# Mutating a minibinder against a bacterial PIN domain-containing protein

Target, a PIN domain-containing protein from Bacteria: MKLDEALTGVTALGFDTSPFIYFVERYPTYLALVREVVQRVDTGTVAGYSSVITLTEVLTQPKRTGAISLENEYRDLLLHSRNFALIPIGTAIAERAADLRARYNLRTPDALQIAAALSVGCEAFLTNDNGLKRVTELRVLVLDELE

Starting minibinder: RPLSLFEYTLYHRVLRAAGVVSREEALEILRRVRAADVDGVIRLAAAFADRAEPEHQPALREAVRLLEAERPHITPEDLRNVAEPLGRELERRQ

In silico complex, binder last:
């Protein structure tokens, strides 16, 4: 599916962790596609969101290896970028995540990411986990299915 | 005003190079950033890598590689937008 078609009607886009890793660390398979998505956030065509789960996940390996420059890059990108925000996780998001887990047998981090996106009105959620397509509360966009 | 997602990646690519060279060399890089001269930034970083101490060469070579790979996507406006926060960060480190 073409990216323009996949994002039709989307004004707020939730992000899983992997699109940021592919963008920052330049994974060849996905870079061109995630760059196009990032461009839509950068121009304000869509508002970008993720949760604090993403922050934990991108900082873990840089902290483990002492990669201070990469750690600072991720922190700036996620906390300070124009048209993008990280969503804190409170009890309402946690309860919705529990509902999603009960309905779809999701892992807890996945359920929290999607619940956070739903809490701010995201119409779509960008991931490379095909198993998340079970969720029907929003449009799950799997990177391997996009062009 | 805040940088975009792409502008932050560009900012950090340049900062990795400018952060491991002398103060005067960092100011030369900053002049090219202010002039929106992507090729000048790459050329300076490569030249500094050629004469850098071995412990700093990997950071300079990586910055060159990343900037070259992103070169078709870097506009003059992108480079101008990162100039001010880059200048502030280099000044803070002094």
């Amino acid at each position: 599916m073409k990216l323009d078609e996949a994002l039709t009607g989307v004004t707020a886009l939730g992000f899983d962790t992997s699109p940021f890793i592919y963008f920052v660390e330049r994974y060849p398979t996905y870079l061109a596609l995630v760059r196009e998505v990032v461009q839509r956030v950068d121009t304000g065509t869509v508002a970008g969101y993720s949760s604090v789960i993403t922050l934990t996940e991108v900082l873990t390996q840089p902290k483990r290896t002492g990669a201070i420059s990469l750690e600072n890059e991720y922190r700036d990108l996620l906390l300070h970028s124009r048209n993008f925000a990280l969503i804190p996780i409170g009890t309402a998001i946690a309860e919705r995540a529990a509902d999603l887990r009960a309905r779809y047998n999701l892992r807890t981090p996945d359920a929290l990411q999607i619940a956070a996106a739903l809490s701010v009105g995201c119409e779509a959620f960008l991931t490379n986990d095909n198993g998340l397509k079970r969720v029907t509360e929003l449009r799950v966009l799997v990177l391997d299915e996009l062009e | 005003r805040p940088l975009s997602l792409f502008e932050y990646t560009l900012y950090h690519r340049v900062l990795r190079a400018a952060g491991v060279v002398s103060r005067e060399e960092a100011l030369e890089i900053l002049r090219r950033v202010r002039a929106a001269d992507v090729d000048g930034v790459i050329r300076l970083a490569a030249a500094f890598a050629d004469r850098a101490e071995p412990e700093h060469q990997p950071a300079l070579r990586e910055a060159v590689r990343l900037l070259e790979a992103e070169r078709p996507h870097i506009t003059p406006e992108d480079l101008r937008n990162v100039a001010e926060p880059l200048g502030r960060e280099l000044e803070r480190r002094q």

All structures and binding outcomes described here are computed predictions, not measurements.

1. The mutation is E70→Y, and predicted affinity falls sharply. In the starting design, this glutamate on binder helix 4 forms salt bridges with target R26 and R35. Tyrosine gives these up to lie against target F23, L31 and R35, and binder H73 loses its hydrogen bond to target R35. The added ring contact seems a poor exchange for a negative charge beside arginines. The starting design remains the incumbent.

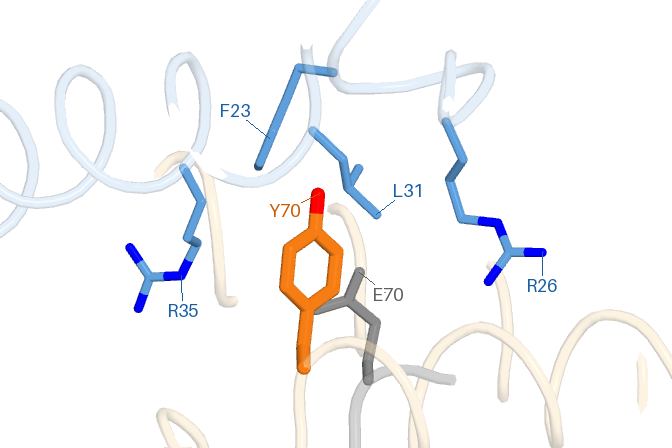
E70→Y beside target F23, R26, L31 and R35, with the old side chain gray, the new one orange and target residues blue. These views use one predicted model apiece and draw its polar contacts as dashes; some don't hold up in repeat predictions, and the text doesn't count them.

2. On this prediction, L5→M + T9→V + H12→Y, all in binder helix 1, would strengthen binding. Methionine keeps target V38, L77 and F84 as neighbors, trading V41 and S81 for F20. Valine meets target F23 as threonine does, but without a polar hydroxyl. Tyrosine preserves histidine's contacts with target N72, E73 and D76 and adds a hydrogen bond to the N72 backbone, while binder R16 gains hydrogen bonds to target S69. Better nonpolar fit and extra hydrogen bonding may both help, though no single mutation can be credited. This variant becomes the incumbent.

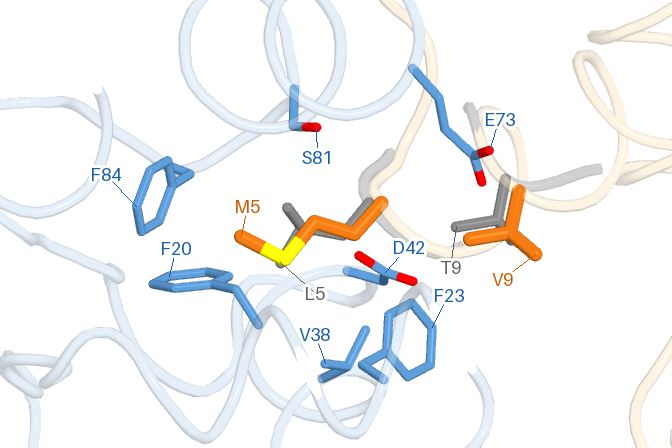
L5→M + T9→V among target F20, F23, V38, D42 and F84.

3. F6→H is a predicted loss for binding. In helix 1, phenylalanine rests against target F23; histidine leaves that ring and retains only the backbone hydrogen bond to target D42. Hydrogen bonds from binder S4 to target D42 and from binder R16 to target S69 also disappear. A smaller, more polar ring may seat the helix less well, and F6 stays.

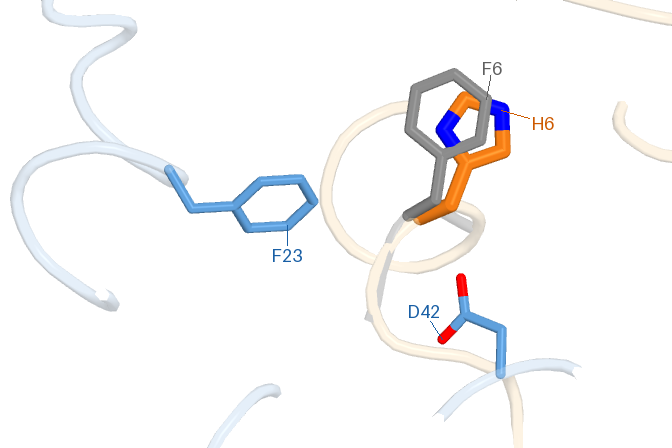
F6→H with target F23 and D42.

4. The binder carrying L66→F is predicted to outperform the incumbent. Both side chains reach from helix 4 to target R26, and the only other change is the loss of binder R16's hydrogen bond to the target S69 backbone. The contacts alone do not explain the gain, although an aromatic face can attract arginine's positive charge in a way leucine cannot. F66 is carried forward in the new incumbent.

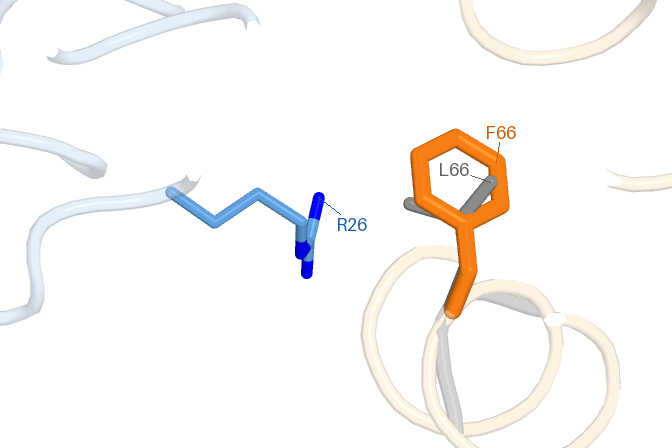
L66→F next to target R26.

5. This round brings F6→E, and computed affinity worsens. Glutamate still touches target F23 and adds salt bridges to target R26 and R35, but the backbone hydrogen bond to target D42 is lost. Binder E70, which already pairs with those arginines, no longer lies closely against R26. Another acid may merely compete for the same partners while sacrificing nonpolar surface. The incumbent is unchanged.

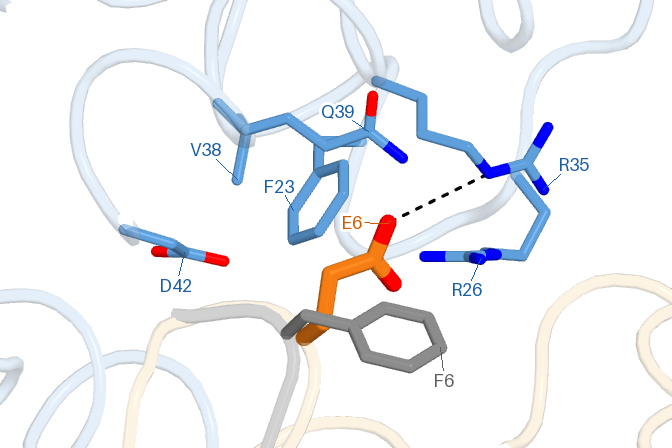
F6→E amid target F23, R26, R35 and D42.

6. As modelled, R1→Q would leave binding about the same. The arginine in the binder's N-terminal loop sits near the like charge of target R82, whereas neutral glutamine only grazes that residue. Removing the repulsion brings no evident benefit, perhaps because it is weak at an exposed chain end. R1 is retained.

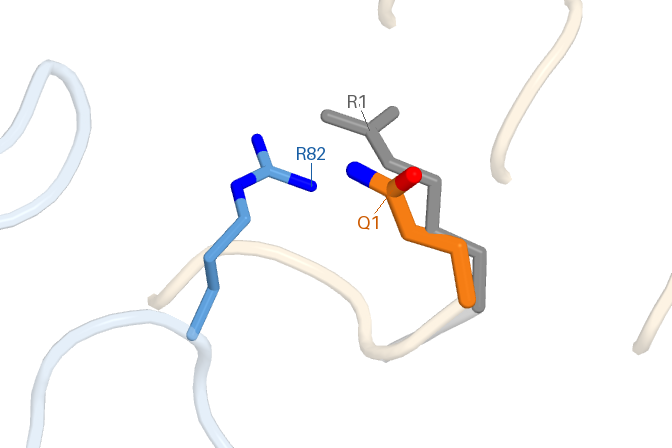
R1→Q near target R82.

7. Y12→N is an expected loss for binding. Asparagine keeps a hydrogen bond to target D76 and contact with E73, but no longer reaches target N72 or lies against D76. Elsewhere, binder F6 parts from target F23, and binder Y8 from target L77. The site appears to reward tyrosine's reach and breadth as well as its hydrogen bonding, so Y12 stays.

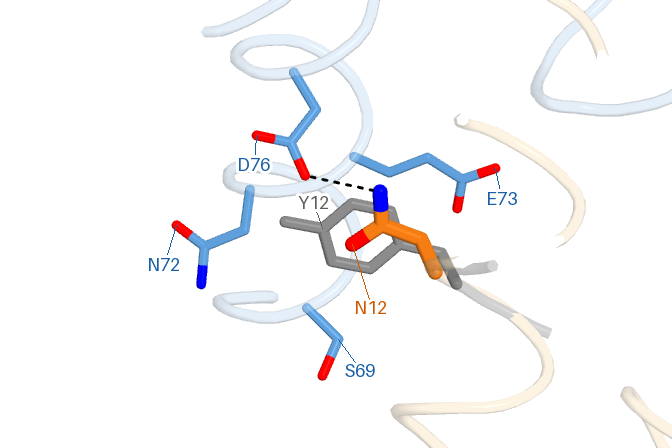
Y12→N with target S69, N72, E73 and D76.

8. With E7→W + V9→F + Y12→I in helix 1, the binder falls far behind the incumbent in predicted binding. No reliable bound arrangement emerges, so the new contacts are unknown. The mutations remove the acid that pairs with target R82, enlarge the side chain facing target F23 and V24, and delete the hydroxyl available to target N72 and D76. Any of these could contribute, and none is kept.

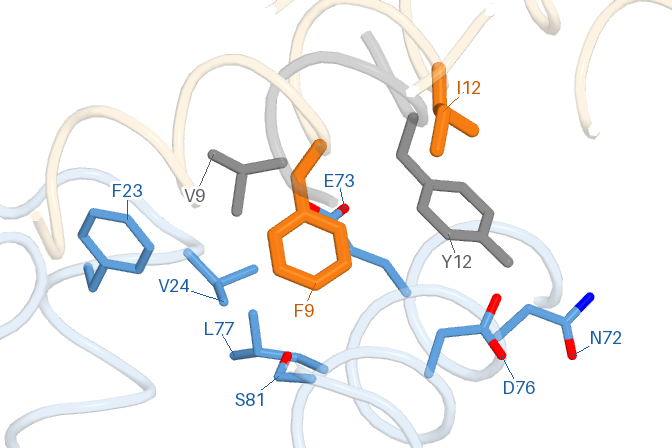
Y12→I + V9→F, overlaid on the incumbent's pose, with target F23, V24, N72, E73 and D76.

9. Next is R13→L, with a steep drop in predicted affinity. This helix 1 arginine forms a hydrogen bond to the target V24 backbone and a salt bridge with target E73. Leucine can make neither, and the variant cannot be placed with confidence. A wholly nonpolar side chain may be ill suited to these polar surroundings. The incumbent stands.

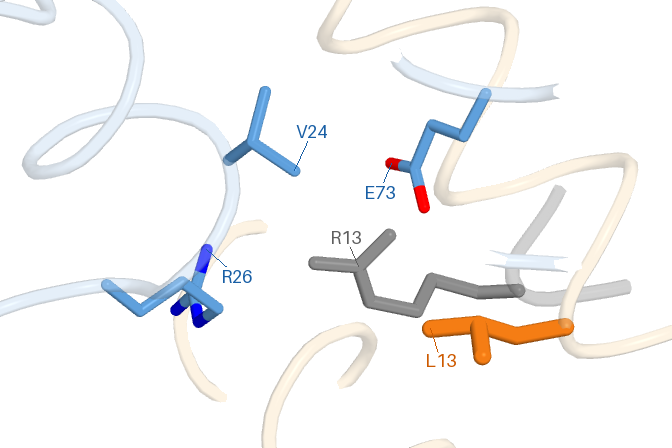
R13→L, superposed on the incumbent's pose, with target V24, R26 and E73.

10. By this calculation, R1→W would make binding much weaker. Tryptophan removes the positive charge near target R82, yet the binder finds no dependable position on the target. Since glutamine removes the same charge harmlessly, the bulky aromatic ring is the likelier cause, though there are no contacts to confirm it. The mutation is dropped.

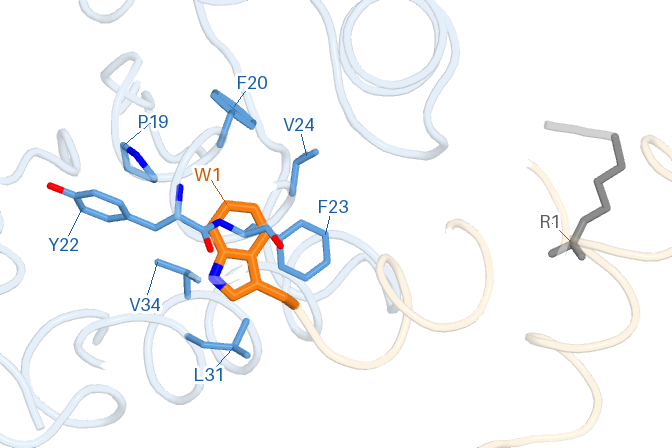
R1→W, laid onto the incumbent's pose, with target P19, F20, Y22, F23 and V24.

11. E7→K is a large predicted loss for binding. The helix 1 glutamate forms a salt bridge with target R82, and lysine would turn that attraction into repulsion. The variant's bound structure is too uncertain to inspect, so charge reversal is an inferred cause. E7 remains.

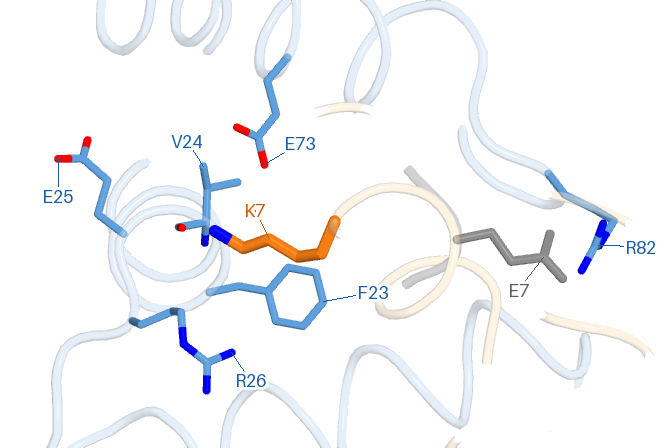
E7→K, overlaid on the incumbent's pose, with target F23, R26, E73 and R82.

12. The binder carrying Y8→T roughly matches the incumbent in computed binding. Tyrosine in helix 1 spans target D76, L77, H80 and S81, while threonine reaches only D76 and L77. Binder M5 picks up target V41, and binder F6 loses target F23. The outer contacts of Y8 seem dispensable or compensated, and losing F23 is probably not the whole explanation for round 3. The incumbent keeps Y8.

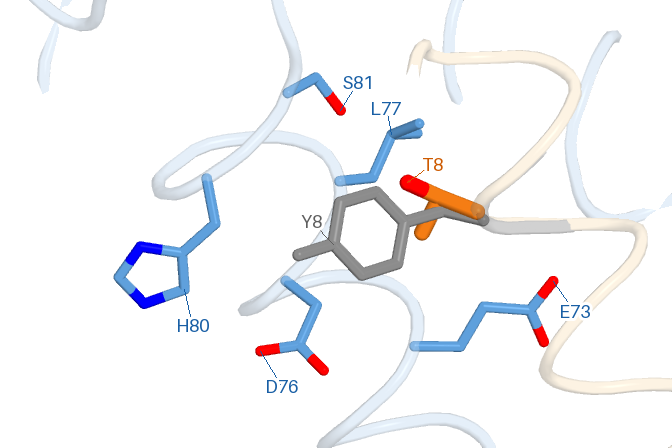
Y8→T beside target D76, L77, H80 and S81.

13. The mutation is R1→Y, and modelled affinity worsens greatly. Arginine's position near target R82 gives way to a complex with no trustworthy geometry. Tyrosine thus behaves like tryptophan and unlike glutamine, suggesting that this terminus tolerates aromatic rings poorly, for reasons the contacts do not reveal. R1 stays.

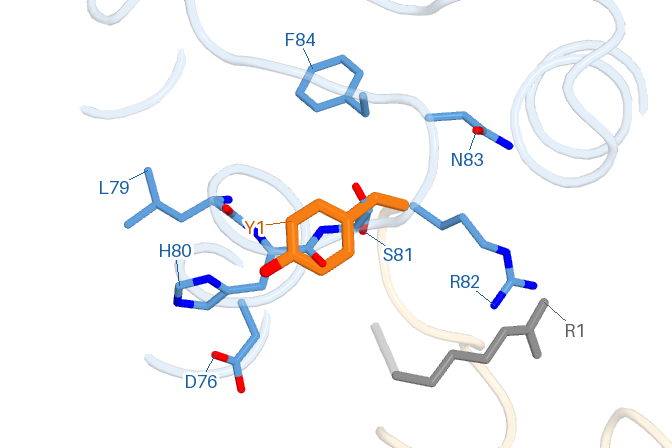
R1→Y, superposed on the incumbent's pose, with target H80, S81, R82 and F84.

14. On this prediction, R13→H would make little difference to binding. Histidine gives up the links to target V24 and E73 and only brushes target R26. Their loss alone is therefore unlikely to explain the leucine result; retaining polarity may matter more. The incumbent is unchanged.

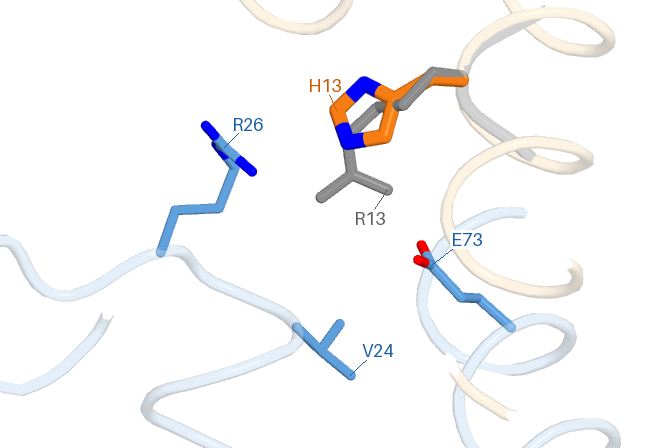
R13→H with target V24, R26 and E73.

15. R13→Q is predicted to be binding-neutral. Like histidine, glutamine lacks arginine's bonds to target V24 and E73 and makes only marginal contact with target R26. It is close to leucine in size, which supports the inference that this position needs polarity more than charge. R13 is retained.

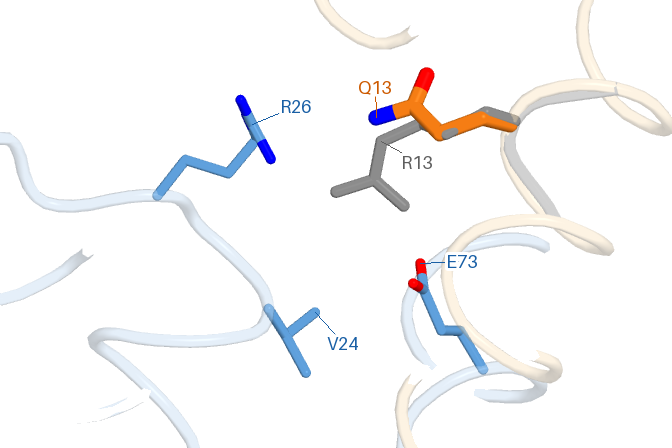
R13→Q near target V24, R26 and E73.

16. Carrying E7→R, the binder is expected to underperform the incumbent by a wide margin. Arginine cannot replace glutamate's salt bridge with target R82, and no credible bound arrangement results. Its agreement with lysine suggests that positive charge is unwelcome here, although losing the acid and adding repulsion cannot be separated. E7 stays.

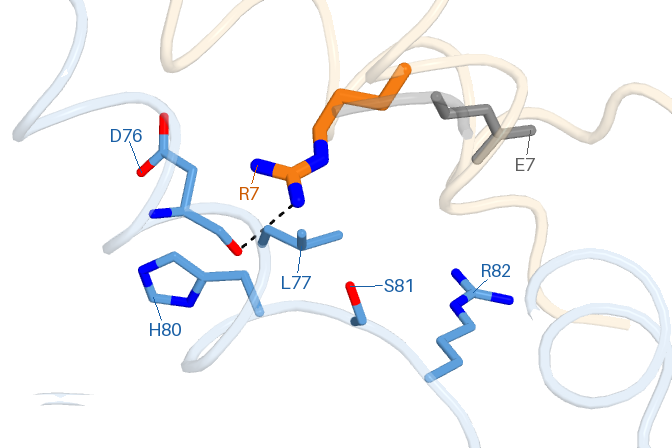
E7→R, laid onto the incumbent's pose, with target D76, H80, S81 and R82.

17. This round combines F6→W + V9→S + E70→V, and predicted affinity is far lower. Tryptophan lies against target R35 instead of F23 and lacks the backbone bond to target D42. Serine keeps target F23 but loses V24. Valine forfeits the salt bridges to target R26 and R35, scarcely reaching R26. That loss echoes round 1, but the mutations' separate effects are unknown. None is carried forward.

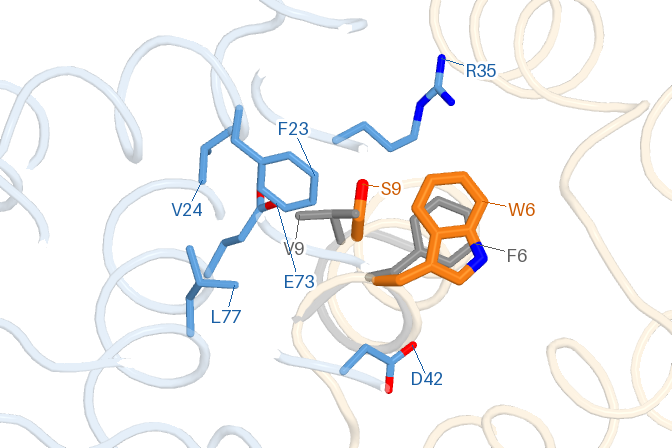
F6→W + V9→S among target F23, V24, R35 and D42.

18. As computed, Y8→L would leave binding much as it is. Like threonine, leucine holds target D76 and L77 while releasing H80 and S81. Binder M5 exchanges target F20 for V41, and binder F6 again leaves target F23. Covering D76 and L77 appears sufficient, with no need for a ring. The incumbent stands.

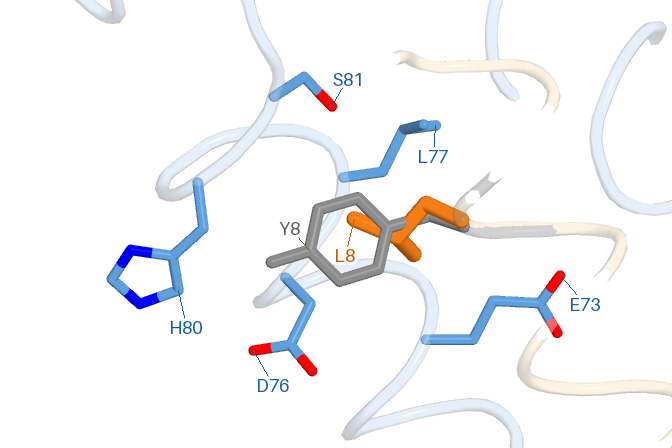
Y8→L beside target D76, L77, H80 and S81.

The best design overall carries L5→M + T9→V + H12→Y + L66→F. Its interface is modelled with confidence, and it is predicted to bind far better than the starting design.

Final sequence: RPLSMFEYVLYYRVLRAAGVVSREEALEILRRVRAADVDGVIRLAAAFADRAEPEHQPALREAVRFLEAERPHITPEDLRNVAEPLGRELERRQ

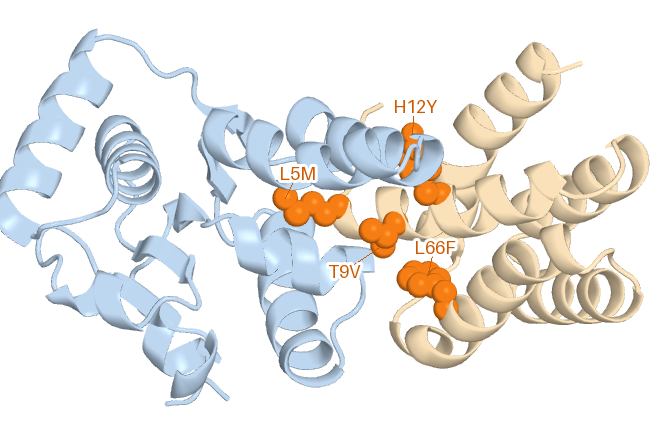
The whole final complex, with the target pale blue, the binder pale orange and side chains that differ from the start as orange spheres.

For this target, the predictions favor a binder whose helix 1 offers a nonpolar face bordered by polar contacts. Binder M5 fits among target F20, V38, L77 and F84, and binder V9 covers target F23 and V24, though neither is tested alone. Phenylalanine is preferred to histidine or glutamate at binder position 6, and tyrosine to asparagine at position 12, where it spans target N72, E73 and D76. Around them, the binder's N-terminal loop hydrogen-bonds to target D42 and R82, and binder R16 engages target S69 and E73.

The predictions also favor suitable partners for the target's arginines: an acid at binder position 7 for R82, an acid at position 70 for R26 and R35, and an aromatic ring at position 66 against R26. Binder position 8 accepts threonine or leucine, position 13 accepts histidine or glutamine, and position 1 accepts glutamine. The changes to avoid, on these predictions, are a positive charge at position 7, loss of the acid at 70, a nonpolar side chain such as leucine at 13, and a large aromatic ring at the N-terminus.